The target is a DUF2019 domain-containing protein from Actinomycetes: MTSSVPPDVPALIERYEALAVAWDTEAVAKRANKIFDQLHAIALHLRPDAEGRKRLEALLAHPNRGVRLKAAGDCLAWASPAAVSALEELVTPRGRHSLSAETTLQEFRAGRMSVDW

The starting design is a 75-residue minibinder: SLAERLEELLASYRPESAPASIVHEVVAAAPQVELSPESRRRLRRLLRANPERTRRILRLFPSARDFVEEVRALR

Structure prediction before any mutation:
Amino acid sequence: MTSSVPPDVPALIERYEALAVAWDTEAVAKRANKIFDQLHAIALHLRPDAEGRKRLEALLAHPNRGVRLKAAGDCLAWASPAAVSALEELVTPRGRHSLSAETTLQEFRAGRMSVDW
Amino acid sequence: SLAERLEELLASYRPESAPASIVHEVVAAAPQVELSPESRRRLRRLLRANPERTRRILRLFPSARDFVEEVRALR
């Protein structure tokens, strides 16, 4: 649902969720790269907005582990304690995205992760 | 262990058909572990099959850049 003004936060979150689900299983490199760029652009738009941050943090409880990983990574831009907790929950029990979650926590805690790009 | 899980992921997917999220997971974790020579060769293939994907991951984890470049340059 596109209008002549920038999409509102609820519409952006719906798009982010759909893209993150698609990102989780997309095997075609060109499509996956486009999805990654679109997710990043949405996160940049939501990051400065209090409602946007709250809505992204709601995705930390999403049933799809890939959505939780992407949302957690984006919520680290404001050092979200909920994002850290979500990443810890992805590490144990071990499963899809556990390695990424563990690496993300290690890099974030060491100050090596680029969270503001 | 982290190394065992990473080697399992590398063995489970062909470079040309690995989901982007798996490429992300492998590239992000690989600098932190010592991989067998075979697994390093599989990683090289994965990196060479996914250059744009790798570039995007390195924006997130810039500390992995030197490792990734070393692996891609393997003879």

The site is largely helical and draws on two stretches of the target, Trp23 to Asp37 and Arg94 to Trp117. Binder helix 1 lies against target Arg94 and Leu99, while helix 2 runs from the target's Trp23–Glu26 segment across to Gln106. Helix 4 faces target Asn33, Phe36, Asp37 and Trp117, and the start of helix 5 reaches Glu107 and Arg112. All structures and outcomes here are computed predictions about the interface, and none has been checked by experiment. Each mutant is built on and compared with the template, meaning the best design so far.

The first mutant combines p.Arg53Phe and p.Leu60Gln in helix 4, and predicted binding is improved. Where Arg53 rests on target Phe36, Phe53 reaches both Phe36 and Trp23, and its backbone hydrogen-bonds to Asn33. Gln60 keeps leucine's contact with target Trp117 and its backbone bond to Ser114, and adds Met113. A phenyl ring plausibly suits the aromatic patch, but neither swap can be credited alone. Both enter the template.

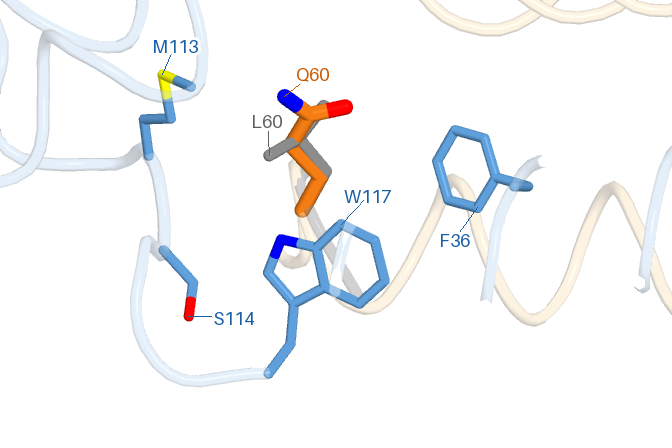
The p.Leu60Gln swap beside target Phe36, Met113, Ser114 and Trp117, with the old side chain gray, the new one orange and target residues blue. In every panel, a dashed line is a polar contact in that particular model; the text counts only contacts that most of the models share.

Together, p.Arg5Asp in helix 1 and p.Ile57Val in helix 4 are predicted to stabilize the complex. Binder Arg5 forms a salt bridge with target Glu102 but also sits near the positive Arg94. Asp5 gives up that bridge and pairs with Arg94 instead, still touching Leu99. Turning repulsion into attraction is a likely explanation, although Val57, which like Ile57 has no steady target contact, could act through the binder's own packing. Both swaps are kept.

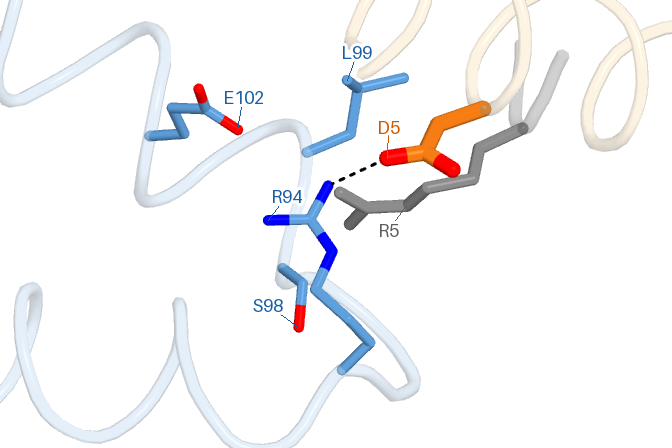
The p.Arg5Asp swap with target Arg94, Leu99 and Glu102.

With p.Leu2Arg, also in helix 1, predicted affinity is higher. Leucine contacts only target Leu99. Arginine preserves that packing and adds a salt bridge to Glu102 and a hydrogen bond to Gln106. Its long aliphatic stem appears to do leucine's job while the charged tip reaches polar neighbours. Binder Ala28 eases away from target Thr103, and Arg2 joins the template.

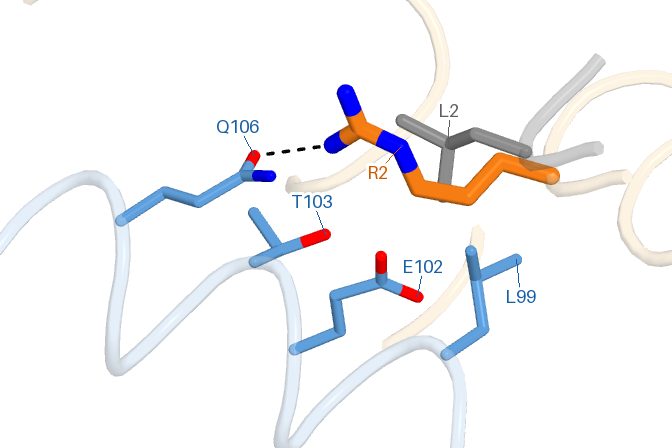
The p.Leu2Arg swap with target Leu99, Glu102 and Gln106.

Pairing p.Ser17Val, in the loop before helix 2, with p.Arg56Leu in helix 4 makes predicted binding far weaker. Residue 17 only grazes target Ala27 in either form. Arg56 lies along target Asn33 and Phe36 and forms a salt bridge with Asp37, whereas leucine retains just Phe36. The missing charge pair may account for the drop, though the loop swap could contribute. A hydrogen bond from binder Tyr13 to target Arg96 also disappears. Neither swap is kept.

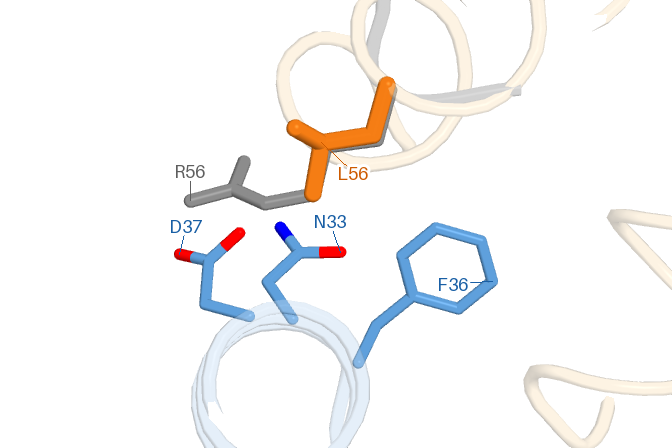
The p.Arg56Leu swap with target Asn33, Phe36 and Asp37.

The mutant carrying p.Glu25Gln in helix 2 and p.Glu52Asp in helix 4 has lower predicted affinity. Binder Glu25 hydrogen-bonds to the backbone of target Leu99 and Ser100 and leans on His97; glutamine merely touches Ser100. A carboxylate is probably the better acceptor for those backbone NH groups. Residue 52 stays at the fringe of target Asn33, so the visible loss is at position 25, although the swaps are not separated. The template stands.

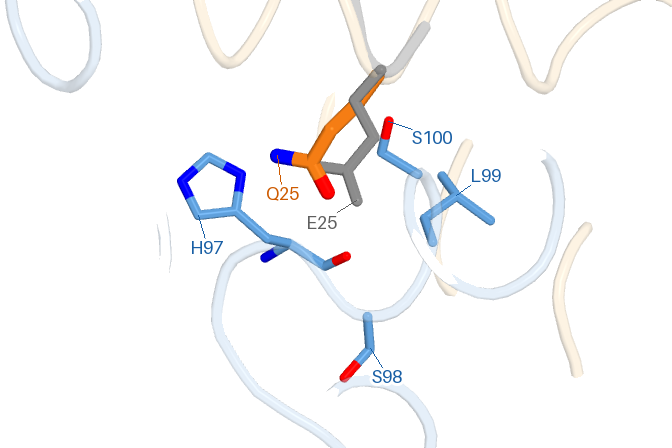
The p.Glu25Gln swap with target His97, Ser98, Leu99 and Ser100.

Near the start of helix 2, p.Ser21Gln is predicted to destabilize the complex greatly. Serine nestles against target Trp23 and Asp24, hydrogen-bonding to the Asp24 backbone and to Arg96. Glutamine keeps the backbone bond but packs against His97 instead. Nearby, binder Pro19 leaves target Thr25 and binder Ala20 loses its backbone bond to target Glu26, suggesting that the longer side chain displaces the whole helix tip. Serine stays.

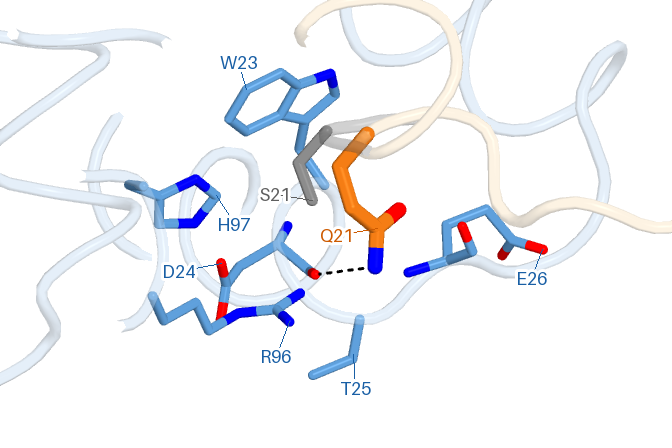
The p.Ser21Gln swap with target Trp23, Asp24, Arg96 and His97.

In the preceding loop, p.Pro19Ala sharply reduces predicted binding. Alanine touches target Thr25 just as proline does, and neighbouring binder residues even gain some packing, so the contacts do not explain the result. Proline restricts the backbone and may hold the entry to helix 2 in a useful shape. The swap is dropped.

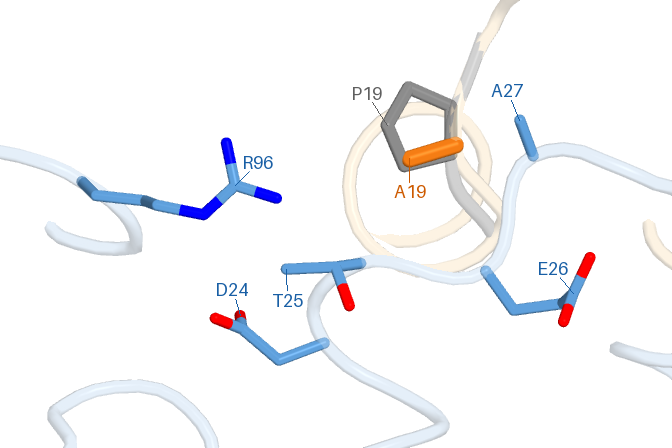
The p.Pro19Ala swap with target Asp24, Thr25, Glu26 and Ala27.

Predicted binding is weaker with p.Arg56Phe. The ring lies against target Asn33, Phe36 and Asp37 but cannot reproduce arginine's salt bridge to Asp37. Binder Phe53 also loses its hold on target Asn33 and Phe36. Taken with the earlier leucine mutant, this suggests that hydrophobic bulk is a poor substitute for positive charge here, and the template retains Arg56.

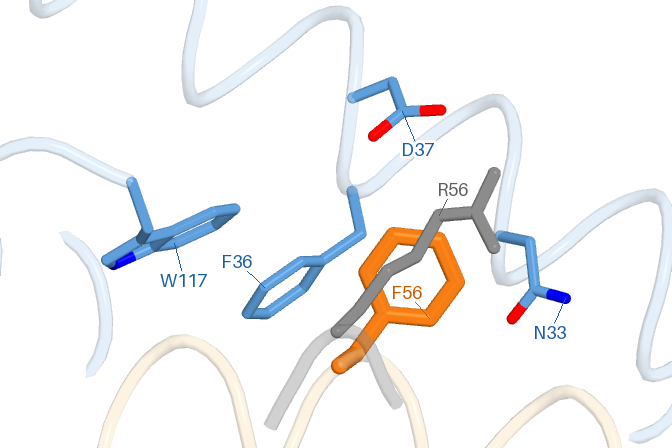
The p.Arg56Phe swap with target Asn33, Phe36, Asp37 and Trp117.

The helix 2 swap p.Gln32Glu leaves predicted binding essentially unchanged. Glutamine hydrogen-bonds to target Glu107, while glutamate finds no lasting partner. That bond seems to be worth little, perhaps because water can readily replace it. The swap is not carried forward.

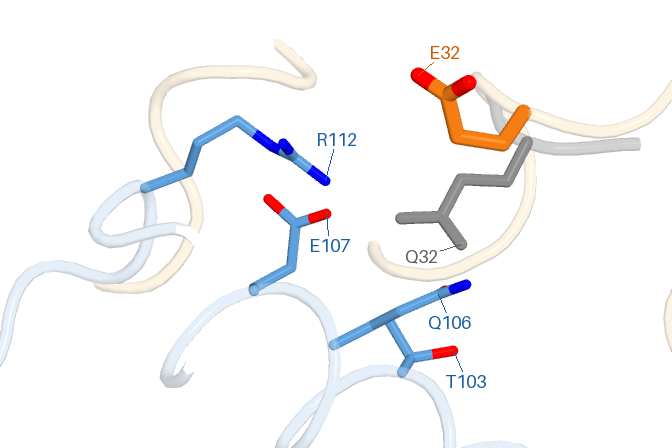
The p.Gln32Glu swap with target Gln106, Glu107 and Arg112.

Combining p.Ala28Tyr in helix 2 with p.Arg59Leu in helix 4 lowers predicted affinity. Alanine scarcely reaches target Thr103, whereas tyrosine packs against Ser100 and Thr103 and makes a backbone hydrogen bond to the latter. Residue 59 touches target Trp117 as either arginine or leucine. Binder Tyr13 loses its bond to target Arg96, but the contacts do not reveal which swap is costly. Both are discarded.

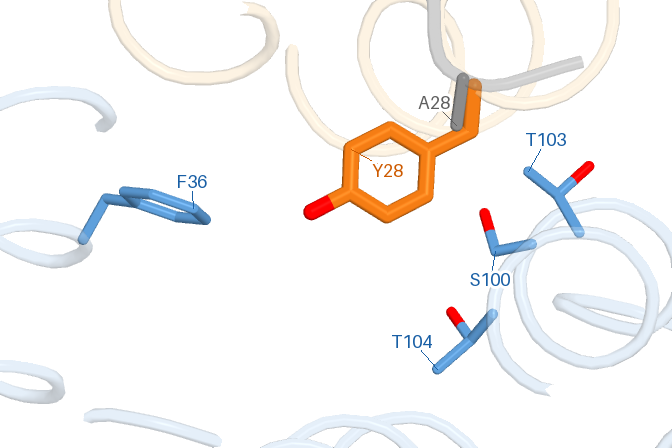
The p.Ala28Tyr swap with target Ser100, Thr103 and Thr104.

With p.Glu52Gln, predicted affinity is about the same. Both side chains only brush target Asn33, so the charge at this position appears dispensable. The bond between binder Tyr13 and target Arg96 vanishes here too, which makes its loss a doubtful explanation for the declines in other mutants. The template keeps Glu52.

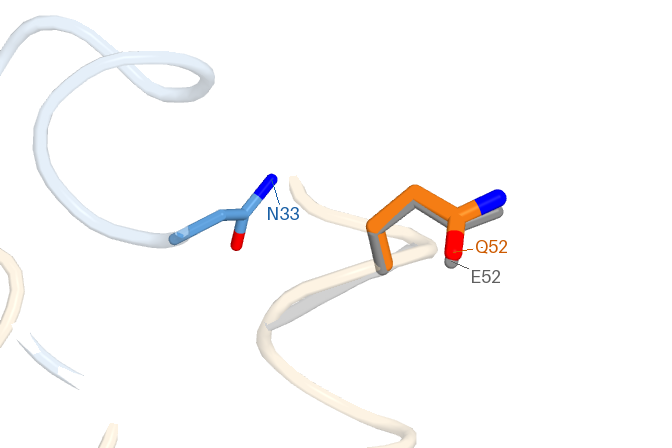
The p.Glu52Gln swap with target Asn33.

Two histidine swaps, p.Ser21His and p.Glu52His, give much weaker predicted binding. His21 still hydrogen-bonds to target Arg96, but it abandons Trp23 and Asp24 to lie against Arg96 and His97. As with Gln21, binder Pro19 and Ala20 lose their links to target Thr25 and Glu26. His52 remains marginal to target Asn33, so crowding at position 21 is the likelier cause, though it is not isolated. Neither swap is adopted.

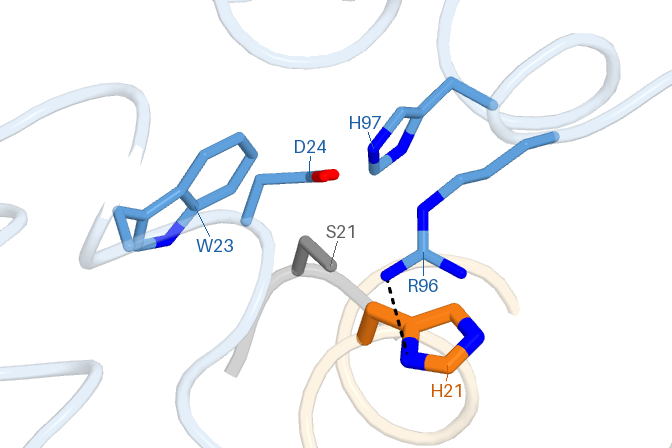
The p.Ser21His swap with target Trp23, Asp24, Arg96 and His97.

The loop swap p.Pro19Asp is predicted to destabilize the complex severely. Aspartate loses proline's packing on target Thr25 and only skims Glu26, Ala27 and Arg96. Binder Ala20 and Ser21 lose their hydrogen bonds to the target backbone as well. Negative charge may be unwelcome near target Asp24 and Glu26, but neutral alanine also fares badly, so the loss of proline's rigid ring better fits both results. Pro19 remains.

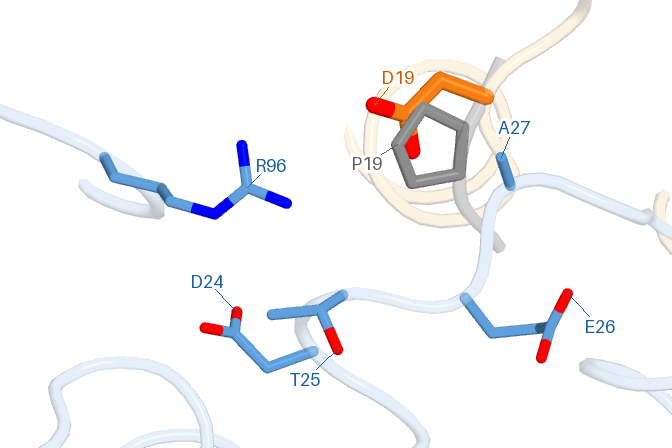
The p.Pro19Asp swap with target Thr25, Glu26, Ala27 and Arg96.

One residue earlier, p.Ala18Ser makes predicted affinity far lower. Neither side chain has more than glancing contact with target Glu26 and Ala27. The losses appear next door, where binder Pro19 comes off target Thr25 and binder Ser21 comes off target Trp23. The added hydroxyl may favor a different loop conformation, implying that a residue can matter while hardly meeting the target. Alanine is retained.

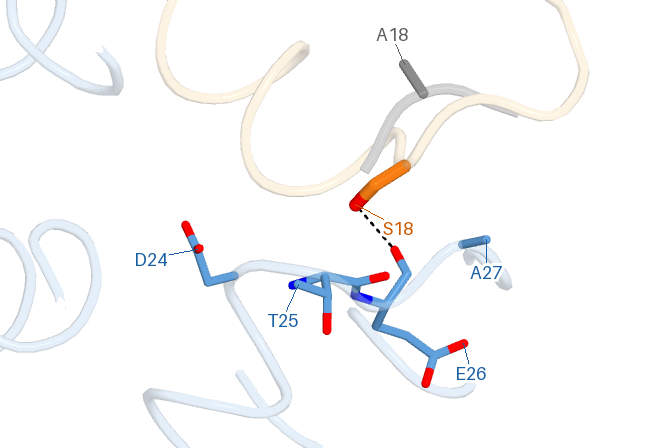
The p.Ala18Ser swap with target Thr25, Glu26 and Ala27.

Predicted binding is reduced by p.Ala20Leu at the tip of helix 2. Leucine gains packing against target Ala29 and Ala32, but the backbone hydrogen bond to target Glu26 is gone, as is the one from binder Phe53 to target Asn33. The extra bulk seems to cost a close backbone approach that is worth more than the new hydrophobic contact. The template is unaltered.

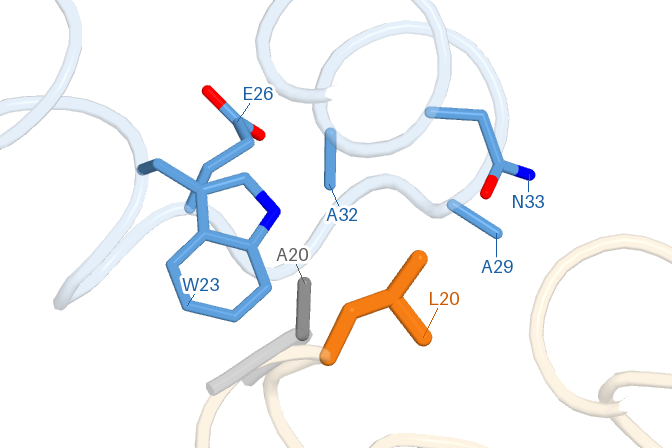
The p.Ala20Leu swap with target Glu26, Ala29, Ala32 and Asn33.

For p.Ser21Val with p.Phe61Gln, in the loop after helix 4, predicted binding is far weaker. In the template, Ser21 engages target Trp23, Asp24 and Arg96, and Phe61 sits against target Thr104, Glu107 and Met113. The mutant cannot be placed reliably on the target, so there are no new contacts to interpret. Either swap or both could be responsible, and neither is kept.

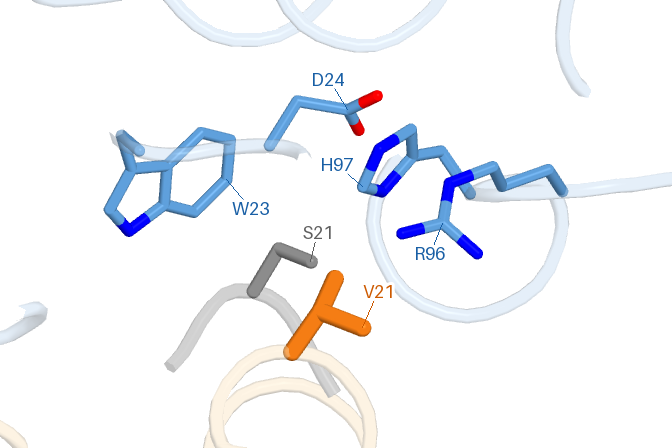
The p.Ser21Val swap with target Trp23, Asp24, Arg96 and His97.

In helix 5, p.Ser63Tyr is predicted to stabilize the complex. Serine hydrogen-bonds to target Glu107 and touches Arg112; tyrosine gives up the bond and packs against both. Binder Gln60 picks up contact with target Met113, while binder Phe61 withdraws from target Thr104 and Glu107. A broad ring lying over the stems of two charged side chains plausibly outweighs those losses. Tyr63 becomes part of the template.

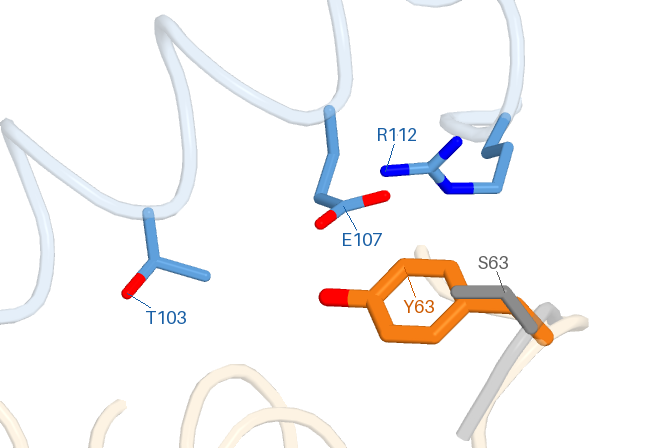
The p.Ser63Tyr swap with target Thr103, Glu107 and Arg112.

On this template, p.Ser21Arg greatly lowers predicted affinity. Arginine still touches target Trp23 and Asp24 and bonds to the Asp24 backbone, but it loses serine's bonds to the Trp23 backbone and the Asp24 side chain. It also brings positive charge close to target Arg96, and binder Pro19 again leaves target Thr25. Repulsion may add to the penalty, but greater bulk is what every replacement tried here shares. The swap is rejected.

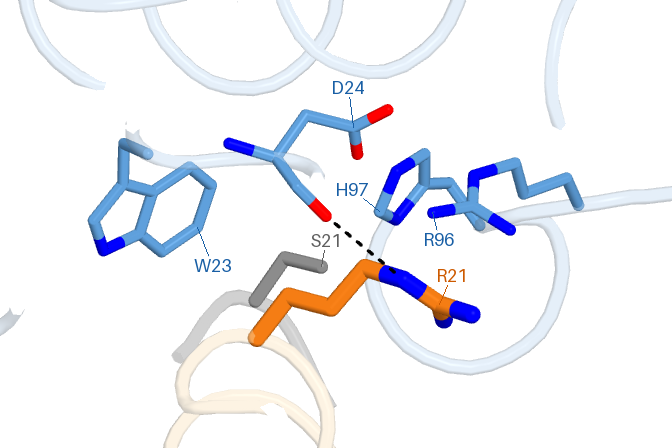
The p.Ser21Arg swap with target Trp23, Asp24 and Arg96.

The helix 4 pair p.Glu52Val and p.Gln60Glu reduces predicted binding. Val52 packs against target Asn33, which glutamate hardly reaches. Glu60 maintains the contact with target Trp117 and the backbone bond to Ser114, but loses Met113 and sits near the negative Asp74. That repulsion is a reasonable suspect, though a cost from valine cannot be excluded. Both swaps are left out.

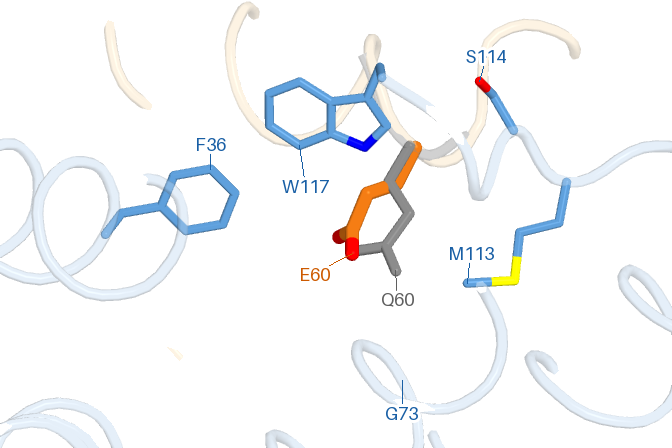
The p.Gln60Glu swap with target Gly73, Met113, Ser114 and Trp117.

The best design overall carries p.Leu2Arg, p.Arg5Asp, p.Arg53Phe, p.Ile57Val, p.Leu60Gln and p.Ser63Tyr. Its predicted binding is far stronger than that of the starting design, and its interface is modelled with confidence.

Its sequence is: SRAEDLEELLASYRPESAPASIVHEVVAAAPQVELSPESRRRLRRLLRANPEFTRRVLRQFPYARDFVEEVRALR

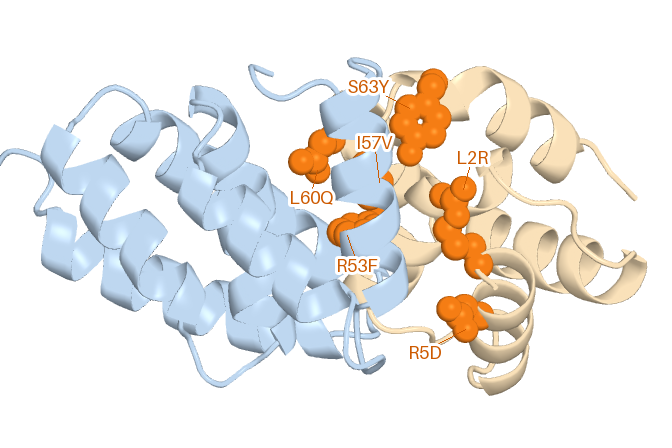
The whole final complex, with the target pale blue, the binder pale orange and side chains that differ from the start as orange spheres.

Against this target, the predictions favor above all a compact entry to binder helix 2. Ala18, Pro19, Ala20 and Ser21 fit along target Trp23 to Ala27, apparently relying on proline's rigidity and on small side chains that allow backbone hydrogen bonds. They also favor well-placed charges on the binder: Arg2 reaching target Glu102 and Gln106, Asp5 paired with Arg94, Glu25 on the backbone of Leu99 and Ser100, and Arg56 paired with Asp37. Aromatic rings suit binder position 53, against target Phe36, and position 63, against Glu107 and Arg112, while neutral glutamine suits position 60 beside Met113 and Trp117. The evidence for positions 5, 25, 53 and 60 comes only from paired swaps and is less certain.

The predictions are indifferent to exchanging glutamine and glutamate at binder positions 32 and 52. They argue against enlarging residues 18, 20 or 21, replacing Pro19 or making position 56 hydrophobic, and more tentatively against neutralizing Glu25 or placing an acid at position 60. Extra packing is generally disfavored when it costs a salt bridge or a hydrogen bond to the target's backbone.